The target is a thermonuclease family protein from Phyllobacteriaceae.

Target sequence: MLFRPVVTSSASFEAMGHTIFVAGTEPVGPDQSCDFAGVAWRCGERARLAFRYWLRGRAPLCQVFSPAERQPVAAACRLGKQDIGAWLVANGWAYARPGGGYEKAEAVARKAKMGVFGPPD

Starting minibinder sequence: MDYEALTELDGAELLNRYWEAARSGGARERRQVVDVLDVMARKYPDHREFFAEVREAFEAGENVLPVGFE

Co-folded model of the target and the binder:
């Protein structure tokens, strides 16, 4: 076992003393509460746990844009060929940042009531 | 750092060395990246394909960060 990254939100994790944000996404706030049909639920914590569970036993590979920085702000991350940001947004566990390339995926997730856009599970 | 010394490092130390060497871009540092990845693959054989993927991406010129796993 190398070491385990600490998932800090639905779209961020800590590794090697750095916080890495999944490029193109905005995390669901860790303390955020969502409402569905008048029912409040802790969607930020649920989204974080969904991401943590989905990563279980797998090794992300992240491409940084400024490798000389002491703390990378954002990186494009994948599991093999699978884009992590795309999975997060498509399942309603993260929001698309403007210009980040996931806007259409978010619109689809909203219509399908995925994750934070639908009922609490 | 020579190859034998790298074999004494734990996974976190090896990843830190990867990060430092990969960002410098010099020929010596590129050799260090390759050595670190080889040592990691030998010490963690269950993840050998992952470290091969990292090496391929690095040799293709990507600025990749392997983010550890359980």
């Amino acid at each position: 076992m190398l070491f385990r990254p600490v998932v800090t939100s639905s779209a961020s994790f800590e590794a090697m003393g750095h916080t890495i944000f999944v490029a193109g996404t905005e995390p669901v706030g860790p303390d955020q509460s969502c409402d569905f049909a008048g029912v409040a639920w802790r969607c930020g914590e649920r989204a974080r746990l969904a991401f943590r569970y989905w990563l279980r036993g797998r090794a992300p590979l992240c491409q940084v844009f400024s490798p000389a920085e002491r703390q990378p702000v954002a990186a494009a991350c994948r599991l093999g060929k699978q884009d992590i940001g795309a999975w997060l947004v498509a399942n309603g566990w993260a929001y698309a940042r403007p210009g980040g390339g996931y806007e259409k995926a978010e619109a689809v997730a909203r219509k399908a009531k995925m994750g934070v856009f639908g009922p609490p599970d | 750092m020579d190859y034998e010394a790298l074999t004494e490092l734990d996974g976190a130390e090896l990843l830190n060395r990867y990060w430092e060497a990969a960002r410098s871009g010099g020929a010596r540092e590129r050799r260090q990246v390759v050595d670190v990845l080889d040592v990691m693959a030998r010490k963690y054989p269950d993840h050998r394909e992952f470290f091969a993927e990292v090496r391929e991406a690095f040799e293709a010129g990507e600025n990749v960060l392997p983010v550890g796993f359980e």

All structures and binding outcomes here are computed predictions, not experimental measurements.

## Position 63

What does p.Asn63Tyr do in a loop of the binder? The candidate ranks better than the start and becomes the parent, the design on which further mutations are made.

Tyr63 keeps asparagine's backbone hydrogen bond to target Val64 and adds packing against target Pro67. Aromatic rings sit well on proline, which may explain the gain. Binder Arg23 also picks up a hydrogen bond to that proline's backbone.

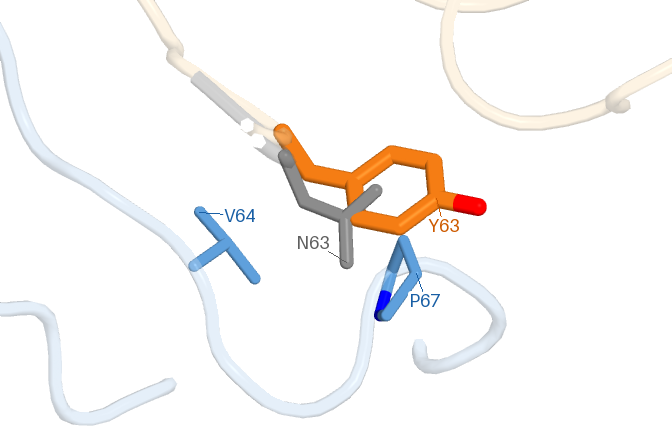
The p.Asn63Tyr site, with the old side chain gray, the new one orange, and target Val64 and Pro67 blue. Only one of the repeated predictions is pictured each time, with dashes for its possible hydrogen bonds; a bond that most other predictions lack is treated as absent in the text.

## Positions 64 and 68

What if we combine p.Val64Ile in the binder's strand with p.Gly68Tyr in the following loop? The pair outperforms the parent in silico, and both mutations are carried forward.

Ile64 reaches target Leu61 as well as Gln63. Where glycine only grazes the surface, Tyr68 lies against target Gly57, Arg58 and Ala59 and makes a backbone hydrogen bond to target Phe3. Burying more surface probably helps, though we cannot credit either mutation alone.

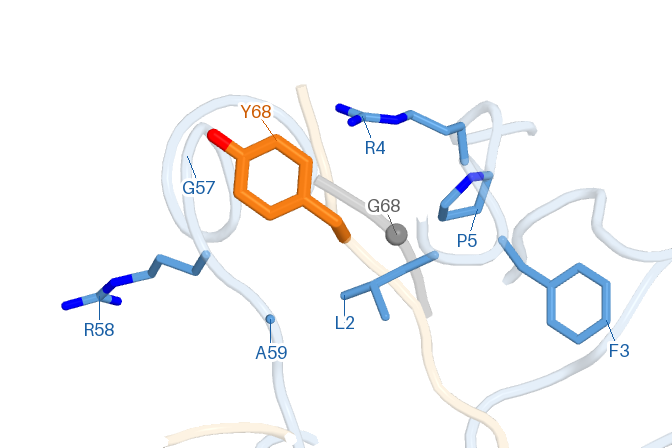
A view of p.Gly68Tyr with target Phe3, Gly57, Arg58 and Ala59.

## Positions 15 and 67

How do p.Leu15Asp in helix 2 and p.Val67Ser in the terminal loop fare? Together they score far below the parent.

In the parent, Leu15 meets target Leu2 and Phe3, and Val67 meets target Pro5 and Pro60. The candidate cannot be placed reliably on the target, plausibly because polar groups suit these greasy patches poorly.

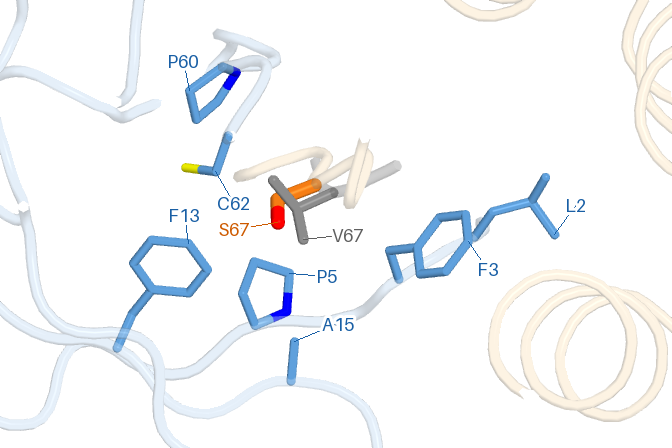
Target Pro5, Phe13 and Pro60 around p.Val67Ser.

## Position 54

Does one extra carbon in helix 4, p.Val54Ile, matter? Its predicted effect is negative.

Both side chains only brush target Leu61, so local contacts do not explain the result. Farther away, binder Tyr68 loses its hydrogen bond to target Phe3.

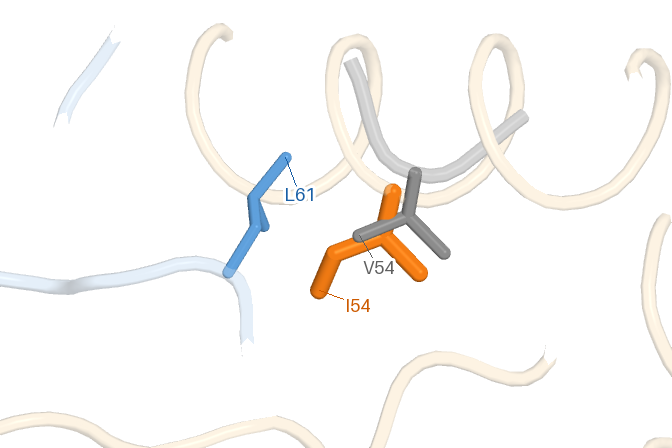
The p.Val54Ile site beside target Leu61.

## Positions 66 and 70

What follows from p.Pro66Val in the strand and p.Glu70Gln at the binder's tail? The candidate ranks far worse.

The parent's Pro66 rests on target Phe3, and its Glu70 forms a salt bridge with target Arg4. No dependable complex emerges after the change. Losing proline's rigidity, the negative charge, or both could be responsible.

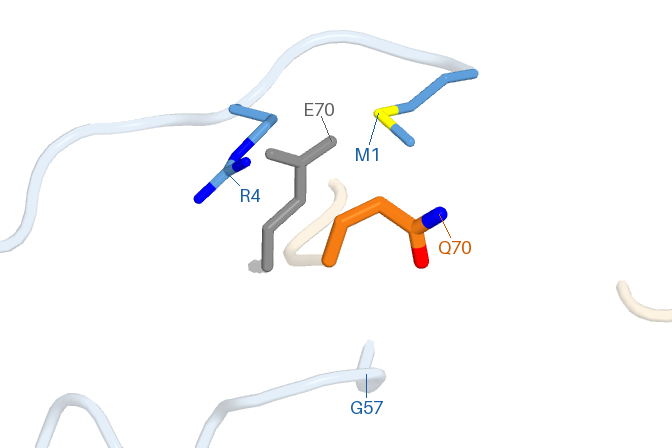
A view of p.Glu70Gln with target Met1, Arg4 and Gly57.

## Positions 23 and 66

Where does p.Arg23Thr in helix 2, paired with p.Pro66Asn, leave us? It scores far below the parent.

The parent's Arg23 hydrogen-bonds to the backbone of target Pro67 and Ala68, probably beyond threonine's reach. Asparagine, meanwhile, replaces the ring lying on target Phe3 with a polar group. The binding mode becomes uncertain, and we cannot apportion the blame.

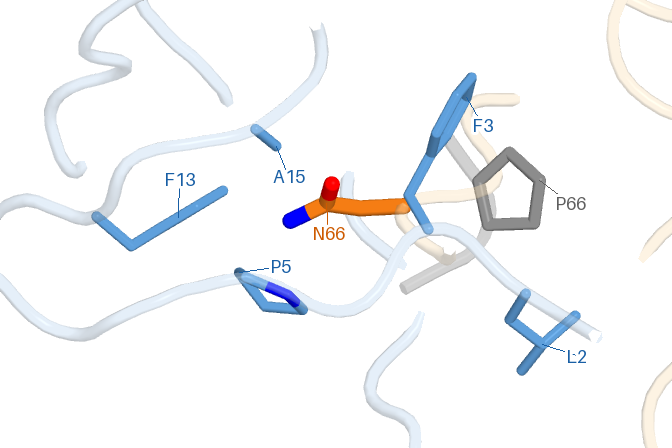
The p.Pro66Asn variant laid onto the parent's pose, near target Leu2, Phe3 and Pro5.

## Position 15

What happens with p.Leu15Gly alone? The predicted effect is strongly negative.

Leucine's packing against target Leu2 and Phe3 gives way to faint contact with target Leu2 and Met16. Glycine also tends to destabilize helices. With the aspartate candidate in mind, we can infer that this position prefers a substantial hydrophobic side chain.

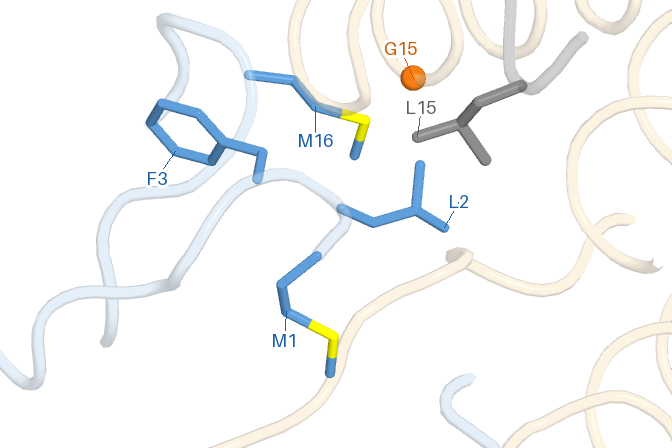
Target Leu2, Phe3 and Met16 around p.Leu15Gly.

## Position 62

How does the loop before the strand respond to p.Glu62Phe? The candidate underperforms the parent by a wide margin in silico.

Phe62 still touches target Gln63 but cannot reproduce glutamate's salt bridge to target Arg78, and binder Phe50 loses contact with target Leu61. Charge seems more useful here than bulk.

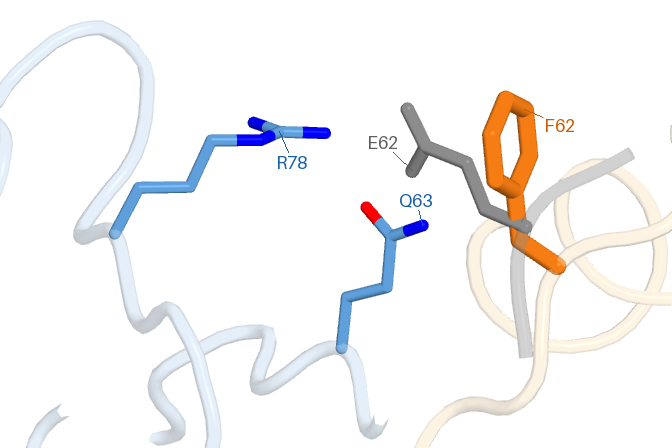
The p.Glu62Phe site with target Gln63 and Arg78.

## Position 66

What would you expect from p.Pro66Met by itself? It ranks far worse than the parent.

Methionine is hydrophobic and could in principle take over proline's contact with target Phe3, yet the binder finds no convincing placement. The valine and asparagine candidates share that fate, suggesting that proline's restraint on the backbone is what matters.

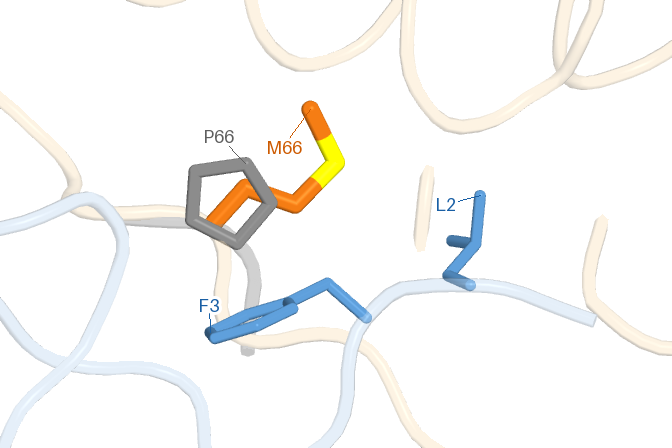
A view of p.Pro66Met beside target Leu2 and Phe3.

## Positions 12 and 69

What about p.Ala12Asp in helix 2 with p.Phe69Tyr in the terminal loop? Their predicted effect is strongly negative.

The parent's Ala12 has no lasting target contact, while its Phe69 nestles among target Pro5, Val7, Phe13, Leu55 and Pro60. The new complex is too uncertain to read. Burying a hydroxyl in that nonpolar pocket may be costly, though aspartate could also disturb the binder's helix.

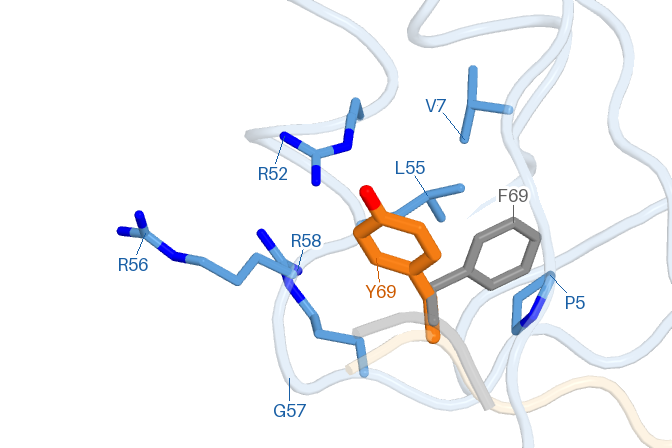
Target Pro5, Val7 and Leu55 around p.Phe69Tyr.

## Positions 63 and 67

How do two conservative loop mutations, p.Tyr63Phe and p.Val67Ile, compare with the parent? They score far below it.

Phe63 retains the contacts with target Val64 and Pro67. Ile67, however, meets target Phe13 in place of Pro5 and Pro60, and binder Tyr68 loses its bond to target Phe3. The larger residue may displace the loop, but neither mutation is tested separately.

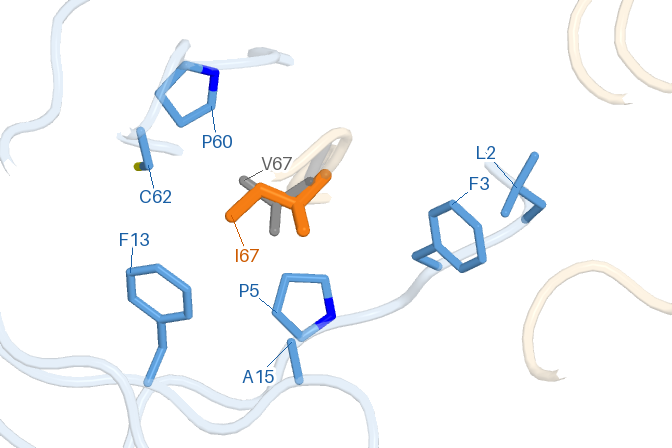
The p.Val67Ile site among target Pro5, Phe13 and Pro60.

## Position 23

What does reversing a charge with p.Arg23Glu do? The candidate ranks far worse.

Binder Arg23 lies close to target Arg70, so an acid might seem attractive. But glutamate cannot donate arginine's hydrogen bonds to the backbone of target Pro67 and Ala68, and it is shorter. That may explain the result, although there is no trustworthy pose to inspect.

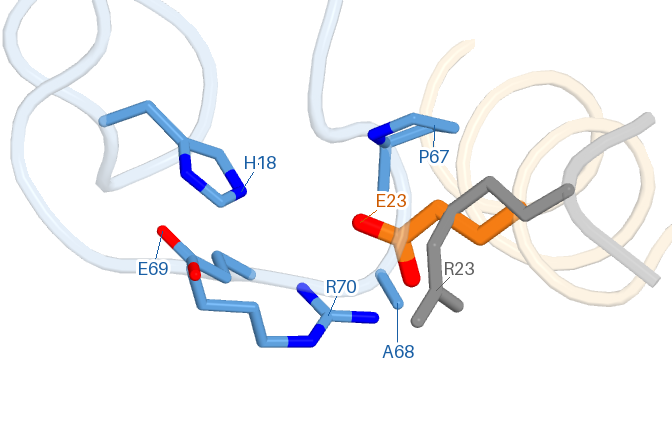
A view of p.Arg23Glu with target Pro67, Ala68 and Arg70.

## Position 70

How does the binder fare with p.Glu70Trp at its tail? It underperforms heavily in silico.

Tryptophan still lies against target Arg4 but gives up the salt bridge, and binder Tyr68 loses its bond to target Phe3. The lost charge or the bulky ring may unsettle the terminal loop.

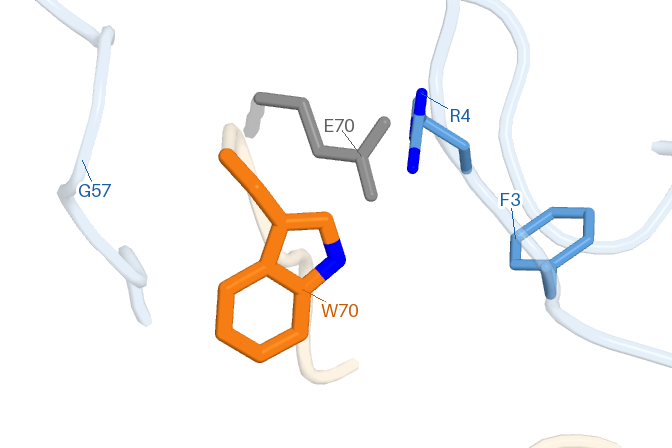
Target Phe3, Arg4 and Gly57 around p.Glu70Trp.

## Positions 50 and 64

What comes of p.Phe50Val in helix 4 together with p.Ile64Met in the strand? The pair scores far below the parent.

Val50 keeps phenylalanine's contact with target Leu61 but not Ala59. Met64 adds target Cys62 to isoleucine's partners, and binder Glu53 gains a salt bridge to target Arg78. Those additions may not make up for losing an aromatic ring or a branched, strand-favoring residue.

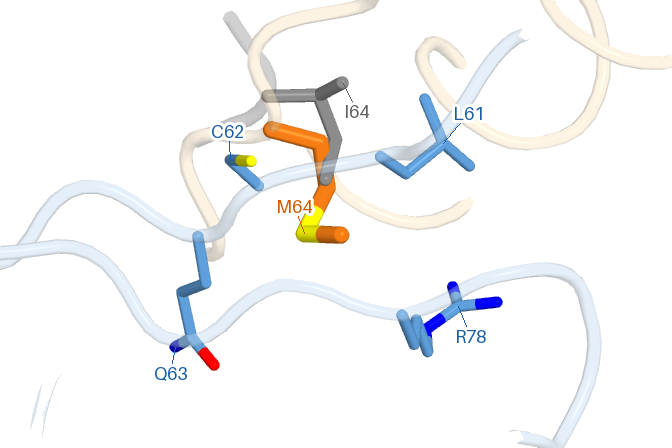
The p.Ile64Met site with target Leu61, Cys62 and Gln63.

## Positions 68 and 69

What if the terminal loop takes both p.Tyr68Asn and p.Phe69Asp? The predicted effect is strongly negative.

Two rings disappear, one from the target's Gly57 to Ala59 stretch and one from its pocket around Phe13 and Leu55, and the binder has no well-defined position. A charge in that pocket is a likely cost, though asparagine may contribute.

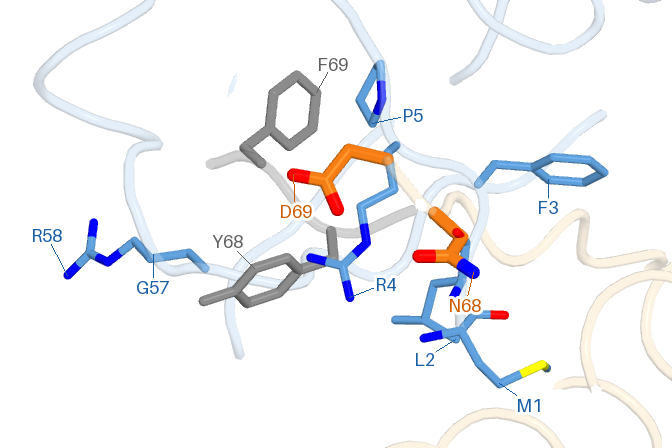
The p.Tyr68Asn and p.Phe69Asp variant laid onto the parent's pose, near target Phe3, Pro5, Gly57 and Arg58.

## Position 53

Does p.Glu53Leu in helix 4 change anything? The candidate ranks about level with the parent, which stays in place.

Either side chain leans on target Leu61, so the charge seems dispensable. Binder Arg23 loses its hydrogen bond to target Pro67, suggesting that this bond alone does not account for arginine's value.

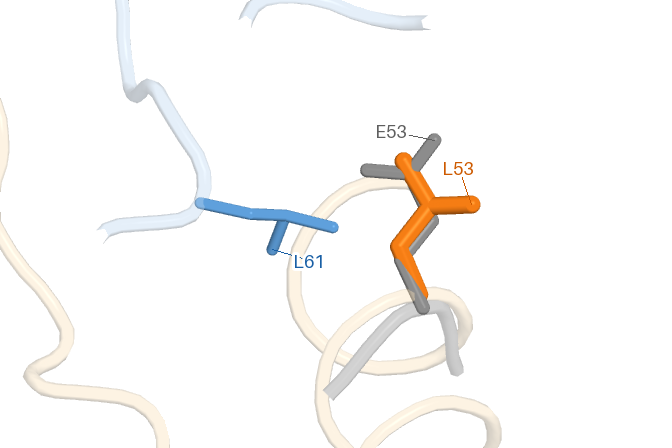
A view of p.Glu53Leu beside target Leu61.

## Position 68

What does p.Tyr68Leu do in the terminal loop? It scores above the parent, and this candidate takes over that role.

Tyrosine's backbone bond to target Phe3 and its packing on target Gly57 and Arg58 go. Leu68 instead packs against target Phe3 while keeping Ala59, and binder Val54 settles onto target Leu61. A better hydrophobic fit apparently outweighs the lost bond.

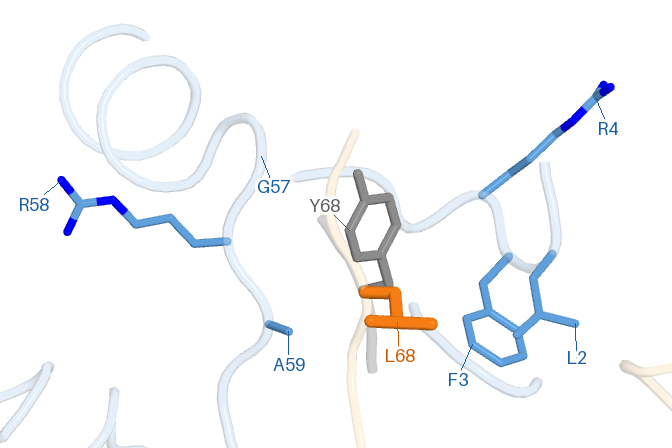
Target Phe3, Gly57, Arg58 and Ala59 around p.Tyr68Leu.

## Positions 9 and 68

What happens when p.Leu9Ser, in the loop after helix 1, accompanies the reversion p.Leu68Tyr? The candidate ranks far worse than the new parent.

Leucine's fit against target Phe3 and Ala59 is given up, and no reliable complex is predicted. Because the earlier Tyr68 parent docks and differs only at position 9, serine is implicated. Binder Leu9 has no consistent target contact, so it may support the binder's own fold.

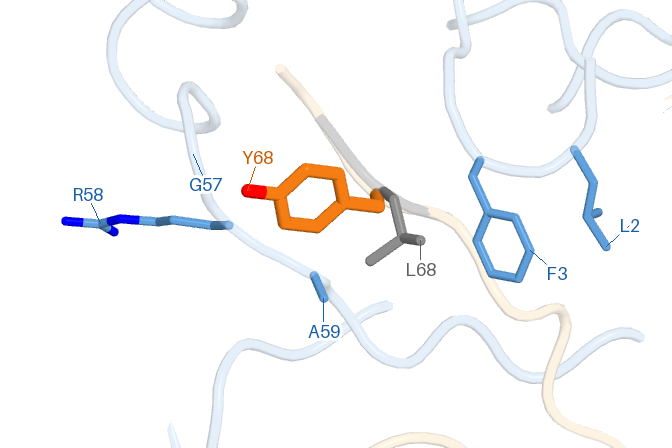
The p.Leu68Tyr site with target Phe3, Arg58 and Ala59.

## Position 8

How does p.Glu8Ile in helix 1 turn out? It underperforms the parent by a large margin in silico.

Unlike glutamate, Ile8 packs against target Phe3, and binder Leu9 and Ala12 now reach target Met16. Meanwhile, binder Leu15, Trp19 and Arg23 lose contacts with target Met16, Val64 and Pro67, respectively. The new patch may pull helix 2 out of position.

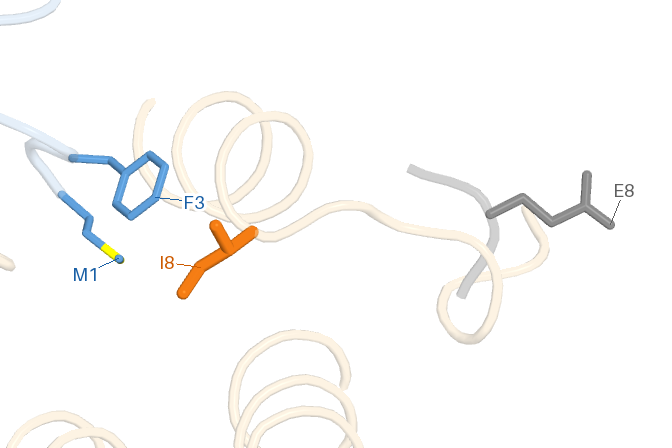
The p.Glu8Ile site near target Met1 and Phe3, with the old binder laid onto the new pose.

## What the predictions favor

The best design carries p.Asn63Tyr, p.Val64Ile and p.Gly68Leu. It ranks far better than the start, with a confidently predicted interface.

Its sequence: MDYEALTELDGAELLNRYWEAARSGGARERRQVVDVLDVMARKYPDHREFFAEVREAFEAGEYILPVLFE

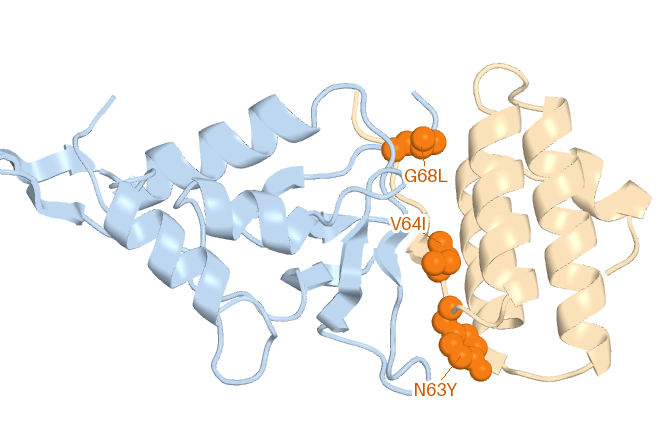
The whole final complex, with the target pale blue, the binder pale orange and side chains that differ from the start as orange spheres.

The predictions favor a binder strand and flanking loops that hydrogen-bond to the target's backbone at Pro60, Cys62 and Val64. Along this segment, they favor an aromatic residue at 63 against target Pro67, a branched hydrophobe at 64 against target Leu61, and proline at 66. The terminal loop does best with compact Val67, Leu68 against target Phe3 and Ala59, and Phe69 in the nonpolar pocket.

Around that core, the preferred binder keeps hydrophobic Leu15 on target Phe3, Phe50 on target Ala59 and Leu61, long Arg23 by target Pro67, and acidic Glu62 opposite target Arg78. The evidence for binder positions 50, 64, 67 and 69 comes only from paired mutations, so it is less certain.

The predictions disfavor polar residues at the hydrophobic contacts, replacing binder Pro66 or Leu9, a bulky ring at position 70, and new packing that comes at the expense of helix 2's contacts.